Side-chain choices in a minibinder against an alpha/beta hydrolase

Our target is an alpha/beta hydrolase, with this sequence: MNDLFWNSSLGSATGEIYIPKGLGPFPGIIMFDTGSIKSTKTYATFYAEKMKEIGFLSFLVSLNLNQSSNYKINEIGSAIEYISNRKEVNNNIYLIKIEKNSFLDLNIELYKNYFQAIVSINYFDLNN

Our starting binder has 63 residues: HRVEVDFDVPDFRGERDELRRLKPIVKVILEAVERRYAEGDESLERAIERLRDLIEEIEELLR

Structure prediction before any mutation:
């Protein structure tokens, strides 16, 4: 697991990358953590480590929901484009959506053509 | 080609719950990878083998 930083058109963005052993390119997985559910990172880390063991490169994107809507949209698109353009990843890219989050859902729809499959888990907090 | 699957789950924490949820995720990905392989992407053969091995491992851990 490695921390990553990249620039978007509105500022710096952050993520974590889980690179399998061996030579690439690898099929890829994208996950988002918006902070709306406390344990998203715990679930994402578990899934990323398991998929890394079988040769999938995972990328966990940290989103800052305290920013304007334009910044949030740019972060999602920037992350998808960044990952899709990395040479370690081939054209087999999947999304695992962990959080039940309608804002995230709407913005991922704009980029759904990047993904071979989208798996939505939709965790939610029972103490709403 | 795209496969979309939704699961509504409570916010519950535990390794066994995470394994139970991982299994259908891996199965959806396996189905998508198998489709691409059948379409001619022979480079995916090893990914299929490893996805199947992971499903078997999960089933063993949940036993």

At the site, a binder strand pairs with the target strand running from Ile118 to Phe124. The binder's two helices cover a neighboring, largely hydrophobic surface that includes target Phe46, Tyr47, Ile54, Phe56 and Tyr94. All structures and binding effects here are computed rather than measured, and may be mistaken. Each variant is compared with the current lead, initially the starting design.

We begin with R36Y. Arg36, in the binder's first helix, hydrogen-bonds to target Asn92 and rests against Gln116. The mutation is predicted to make the binder far less sticky. Tyrosine still reaches Gln116, but the hydrogen bond goes, as does binder Leu44's contact with Asn92. A rigid ring probably cannot stand in for arginine's flexible polar tip.

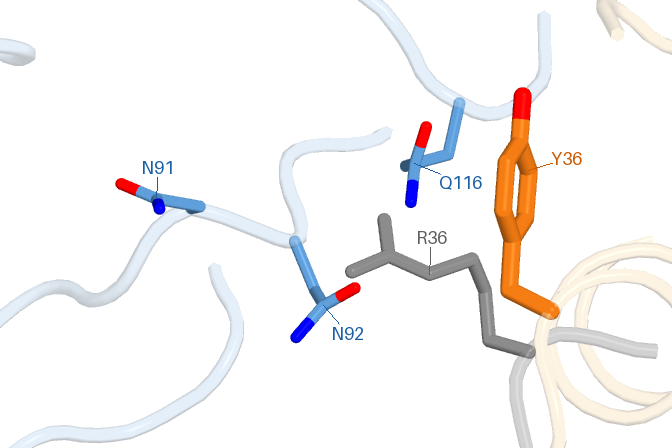
R36Y near target Asn91, Asn92 and Gln116, with the old side chain gray, the new one orange and target residues blue. The close-ups each come from a single predicted structure, whose polar contacts are dashed; the text counts only contacts that most of the models share.

In the binder's second helix, Arg50 lies against target Ile54. For R50F, the computed verdict is greatly weakened binding. No reliable bound structure emerges, so contacts cannot tell us why.

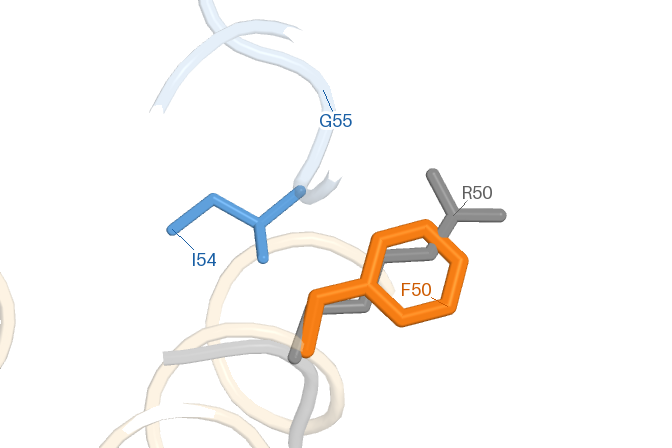
R50F beside target Ile54 and Gly55.

Now take V3I, on the binder strand, where Val3 pairs its backbone with target Ile118. Were the binder to adopt it, we would expect better binding. The pairing persists, and new packing appears elsewhere: binder Arg2 on target Ile118, binder Pro10 on target Phe124, and binder Ala47 on target Phe56. Isoleucine keeps the branching that suits a strand, and its extra bulk may adjust how the binder sits. This becomes the current lead.

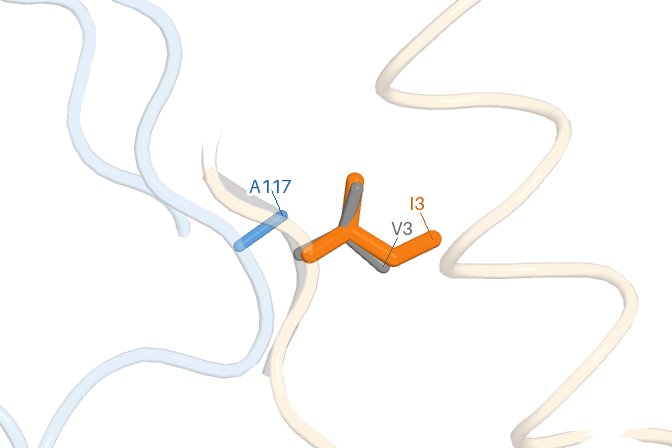
V3I beside target Ala117.

R50Y returns to the binder arginine lying against target Ile54. This variant is predicted to bind far less avidly than the current lead. Tyrosine keeps that contact, but binder Asp8 loses its hydrogen bond to target Asn122, and binder Arg2 its packing with target Lys112. Together with R50F, this suggests that the position accommodates aromatic rings poorly.

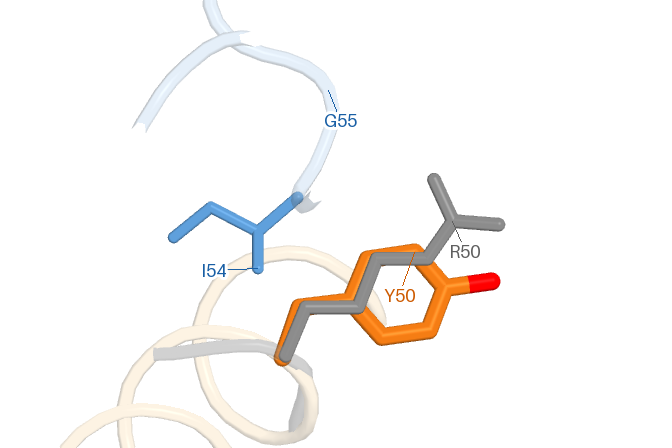
R50Y beside target Ile54 and Gly55.

V9L changes a binder strand residue that touches target Tyr123 and pairs its backbone with Asn122 and Phe124. In the prediction, this form performs worse than the current lead. Leucine only grazes target Phe124 and Leu126, and its backbone pairing is gone. Valine, which branches closer to the backbone, probably holds the strand in shape better.

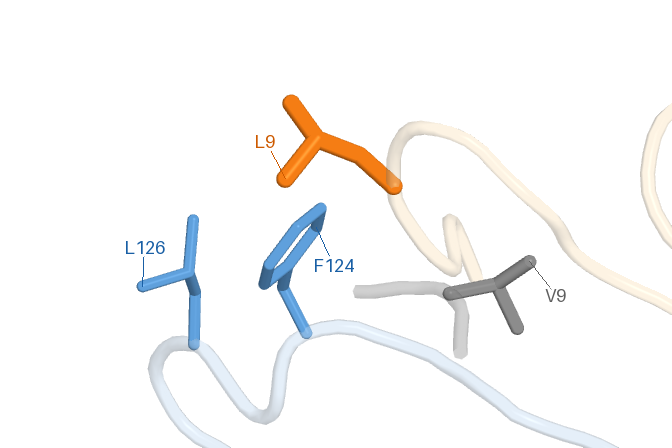
V9L near target Phe124 and Leu126, with the old binder overlaid on the new pose.

Nearby, binder Phe7 covers target Val119 and Ile121 while its backbone pairs with Ser120 and Asn122. With F7I, modelled binding stays about the same, and the lead is unchanged. Isoleucine gives up Ile121 but retains Val119 and the pairing, so an aromatic ring appears optional here.

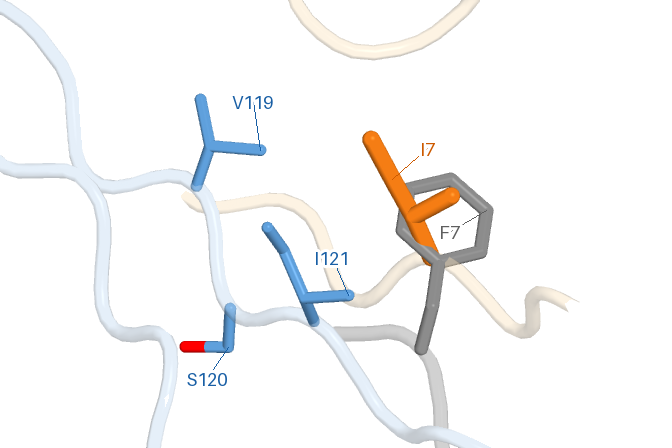
F7I beside target Val119, Ser120 and Ile121.

L22V shortens a residue in the binder's first helix that nestles against target Tyr47 and Lys50. The mutation is expected to leave the binder much less sticky. The complex cannot be placed with confidence; one guess is that valine lacks the reach to fill this spot.

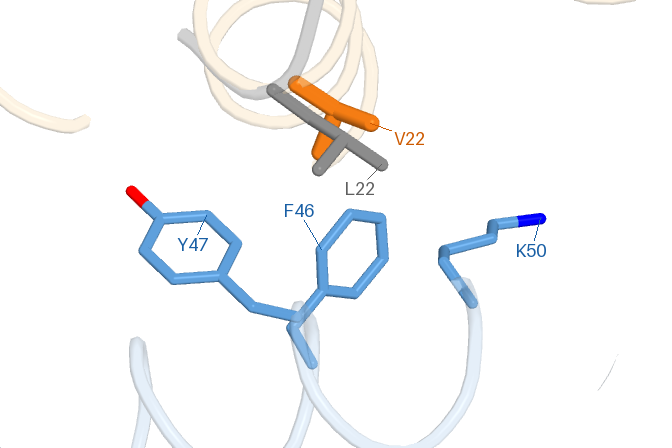
L22V near target Phe46, Tyr47 and Lys50.

E57K reverses a charge in the binder's second helix, where Glu57 forms a salt bridge with target Lys50. The prediction is sharply weakened binding. The new lysine finds no stable partner on the target, and binder Arg2 loses hold of target Lys112. Replacing an attraction with a possible repulsion is the likely cost.

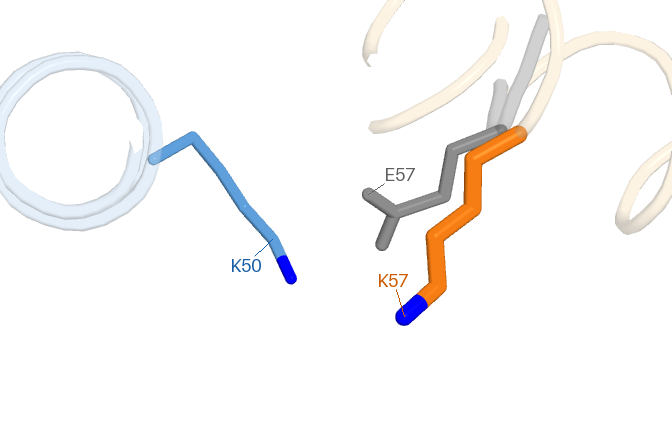
E57K near target Lys50.

At the end of the binder strand, Pro10 sits against target Phe124 and Leu126. Were the binder to take on P10M, the expected result would be a large loss of binding. Methionine touches target Ile37, Tyr123 and Phe124, with a backbone hydrogen bond to Ser39, while binder Arg2 loses its packing with target Lys112. Proline's rigidity may be worth more than these new contacts.

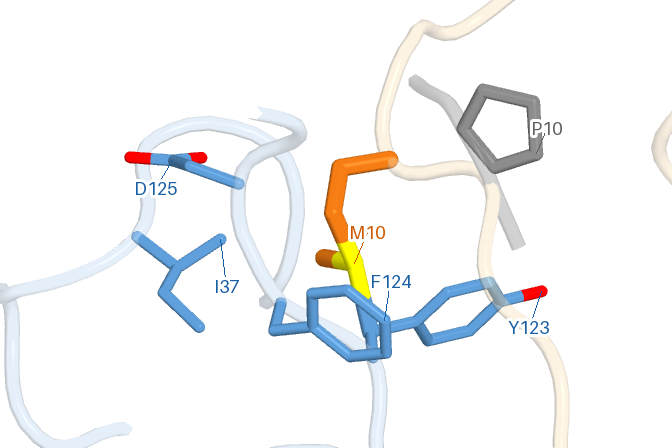
P10M near target Ile37, Tyr123, Phe124 and Asp125, with the old binder overlaid on the new pose.

In the binder's first helix, Arg21 leans on target Tyr123. The R21Q variant is predicted to bind about as well as the current lead, and is not carried forward. Glutamine keeps that contact and hydrogen-bonds to target Tyr47 and Tyr123, while binder Phe7 slips off target Ile121. The new bonds may do little more than replace bonds to water.

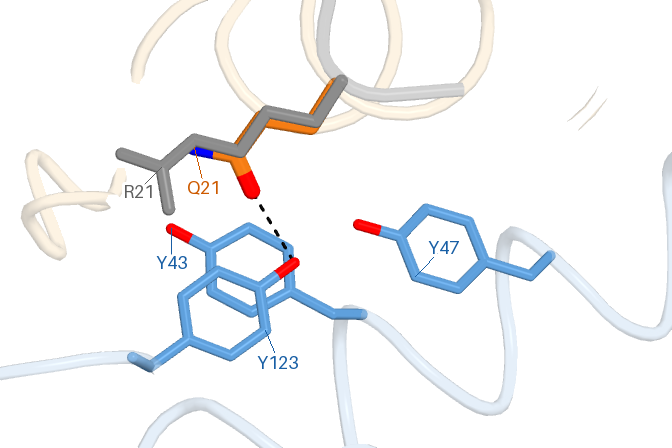
R21Q among target Tyr43, Tyr47 and Tyr123.

Further along that helix, I29V removes a methyl group from binder Ile29, which meets target Phe56. As modelled, this form performs far worse than the current lead. There is no dependable structure to inspect, but the shorter side chain may leave a gap in the hydrophobic packing.

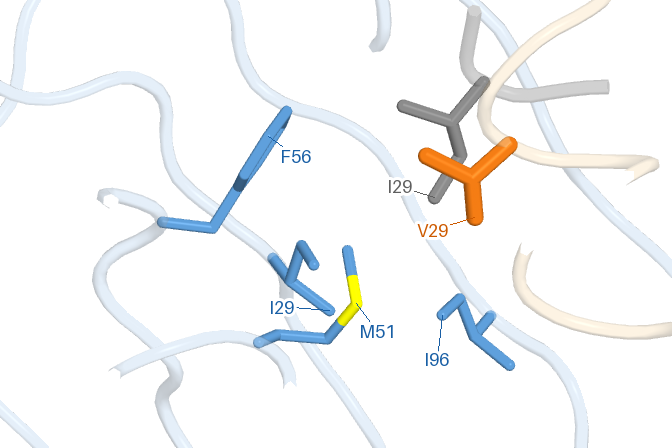
Binder mutation I29V near the target's own Ile29, Met51, Phe56 and Ile96.

L22W enlarges the binder leucine resting on target Tyr47 and Lys50. Relative to the current lead, predicted binding deteriorates badly. Tryptophan keeps those contacts and adds target Phe46, but binder Leu19 loses Phe46, and binder Phe7 loses its backbone pairing with target Asn122. Since valine also fares poorly, this spot seems to need something of leucine's size.

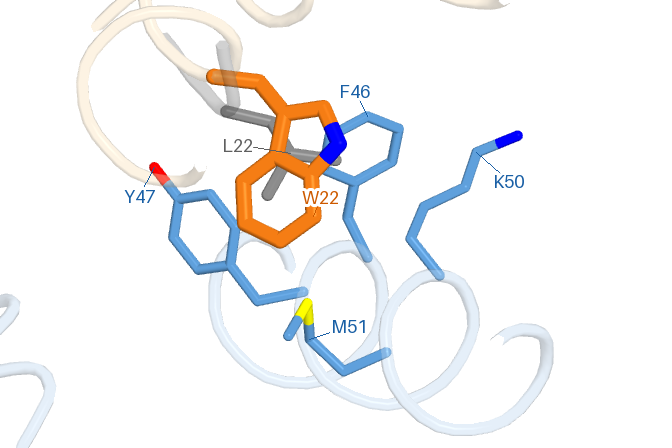
L22W among target Phe46, Tyr47, Lys50 and Met51.

P10E puts a charge in place of the binder proline touching target Phe124 and Leu126. The mutation is computed to render the binder far less sticky. That packing disappears, and the residue instead makes a backbone hydrogen bond to target Tyr43. Both replacements for proline lose Leu126, which suggests that its compact ring positions this end of the strand.

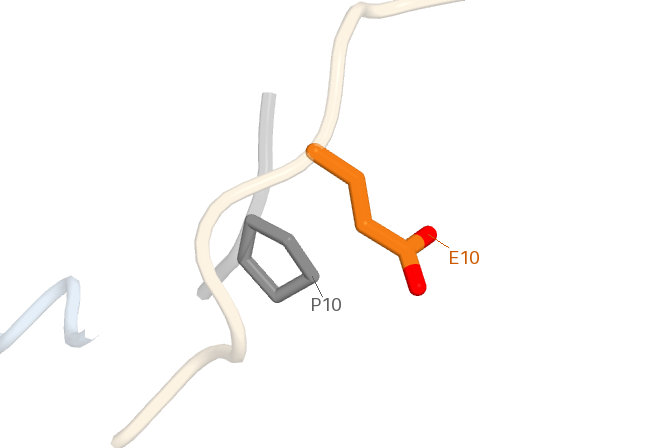
P10E with the old binder overlaid on the new pose and no target residue close enough to draw.

In the adjoining binder loop, Phe12 makes a backbone hydrogen bond to target Tyr43. For F12I, the prediction is improved binding. Isoleucine trades that bond for packing against target Leu126, and binder Leu22 gains contact with target Phe46. The smaller hydrophobic side chain may let the loop settle more comfortably. F12I joins V3I in the current lead.

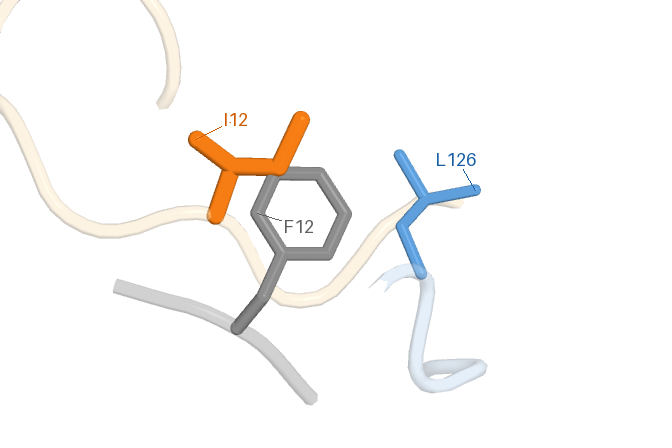
F12I beside target Leu126.

Leu51, in the binder's second helix, contacts target Ile54 and Phe56. Were we to introduce L51Y, we would expect a large drop in binding. Tyrosine touches the same partners, but binder Phe7 loses its backbone pairing with target Asn122, and binder Arg21 leaves target Tyr43. The larger ring may shift the whole binder, and a new salt bridge from binder Asp8 to target Lys100 apparently cannot compensate.

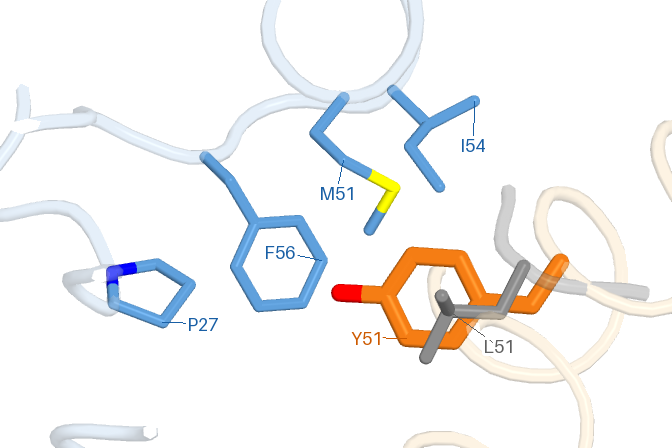
L51Y among target Pro27, Met51, Ile54 and Phe56.

F7N places a small polar residue where binder Phe7 covers target Val119 and Ile121 and pairs with the target strand. This variant is expected to bind far less avidly than the current lead. Asparagine merely brushes target Ile121 and Asn122, and its backbone pairing is lost. Given that isoleucine is tolerated, the position probably needs a hydrophobic residue comfortable in a strand.

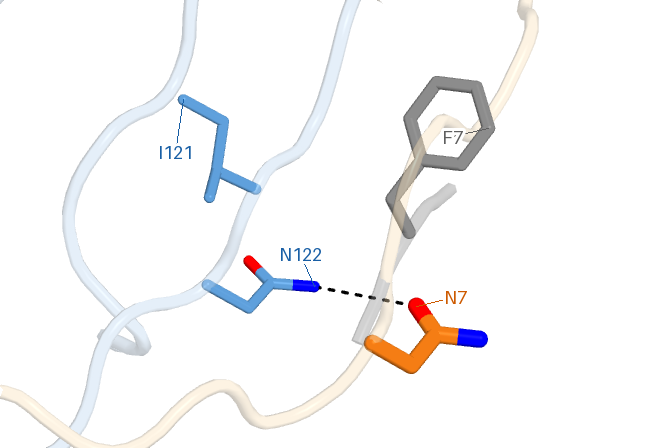
F7N near target Ile121 and Asn122, with the old binder overlaid on the new pose.

V33A trims a residue in the binder's first helix that presses on target Tyr94. This form is predicted to perform better than the current lead. Alanine hardly reaches Tyr94, but binder Ile29 now packs against it, while binder Ile25 loses target Val119. Less bulk may let the helix reseat itself. We keep this mutation.

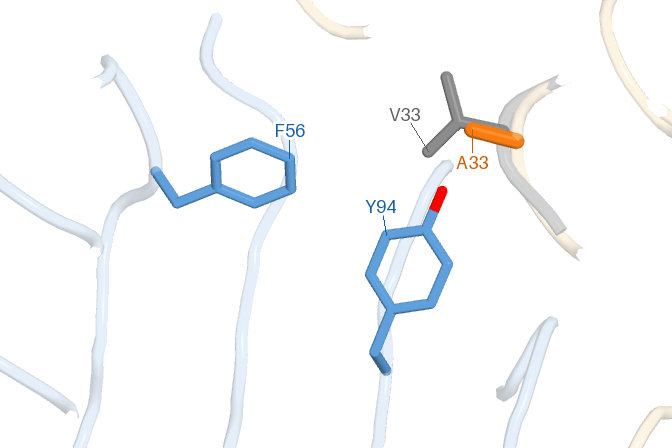
V33A near target Phe56 and Tyr94.

The best design overall is V3I/F12I/V33A, predicted to bind far better than the start: HRIEVDFDVPDIRGERDELRRLKPIVKVILEAAERRYAEGDESLERAIERLRDLIEEIEELLR

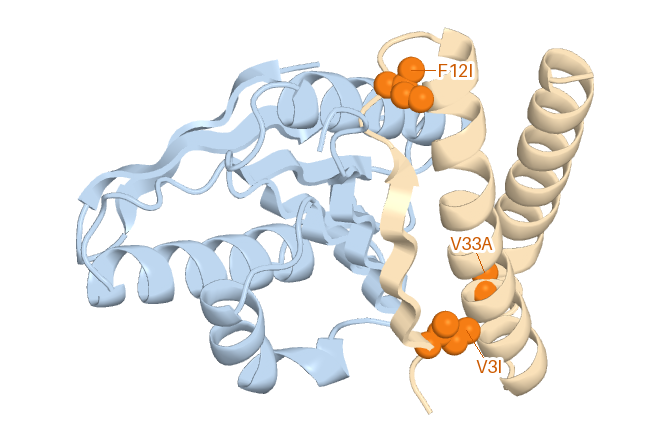
The final complex, with the target pale blue, the binder pale orange and the side chains of V3I/F12I/V33A as orange spheres.

So what does this target want? The predictions favor a binder strand paired along target residues 118 to 124, with isoleucine at binder position 3, phenylalanine or isoleucine at 7, valine at 9 and proline at 10, followed by isoleucine at 12 against target Leu126. On the binder's helices, they favor closely sized hydrophobic residues: Leu22 against target Phe46, Tyr47 and Lys50, binder Ile29 and Leu51 around target Phe56, and a small alanine at binder position 33.

They also favor keeping binder Arg36, Arg50 and Glu57 over the replacements tried, although of these only Arg50 shows a steady target contact in the final complex. They argue against aromatic rings at binder positions 22, 36, 50 and 51, shortening at 22 or 29, a small polar residue at 7, and a positive charge facing target Lys50.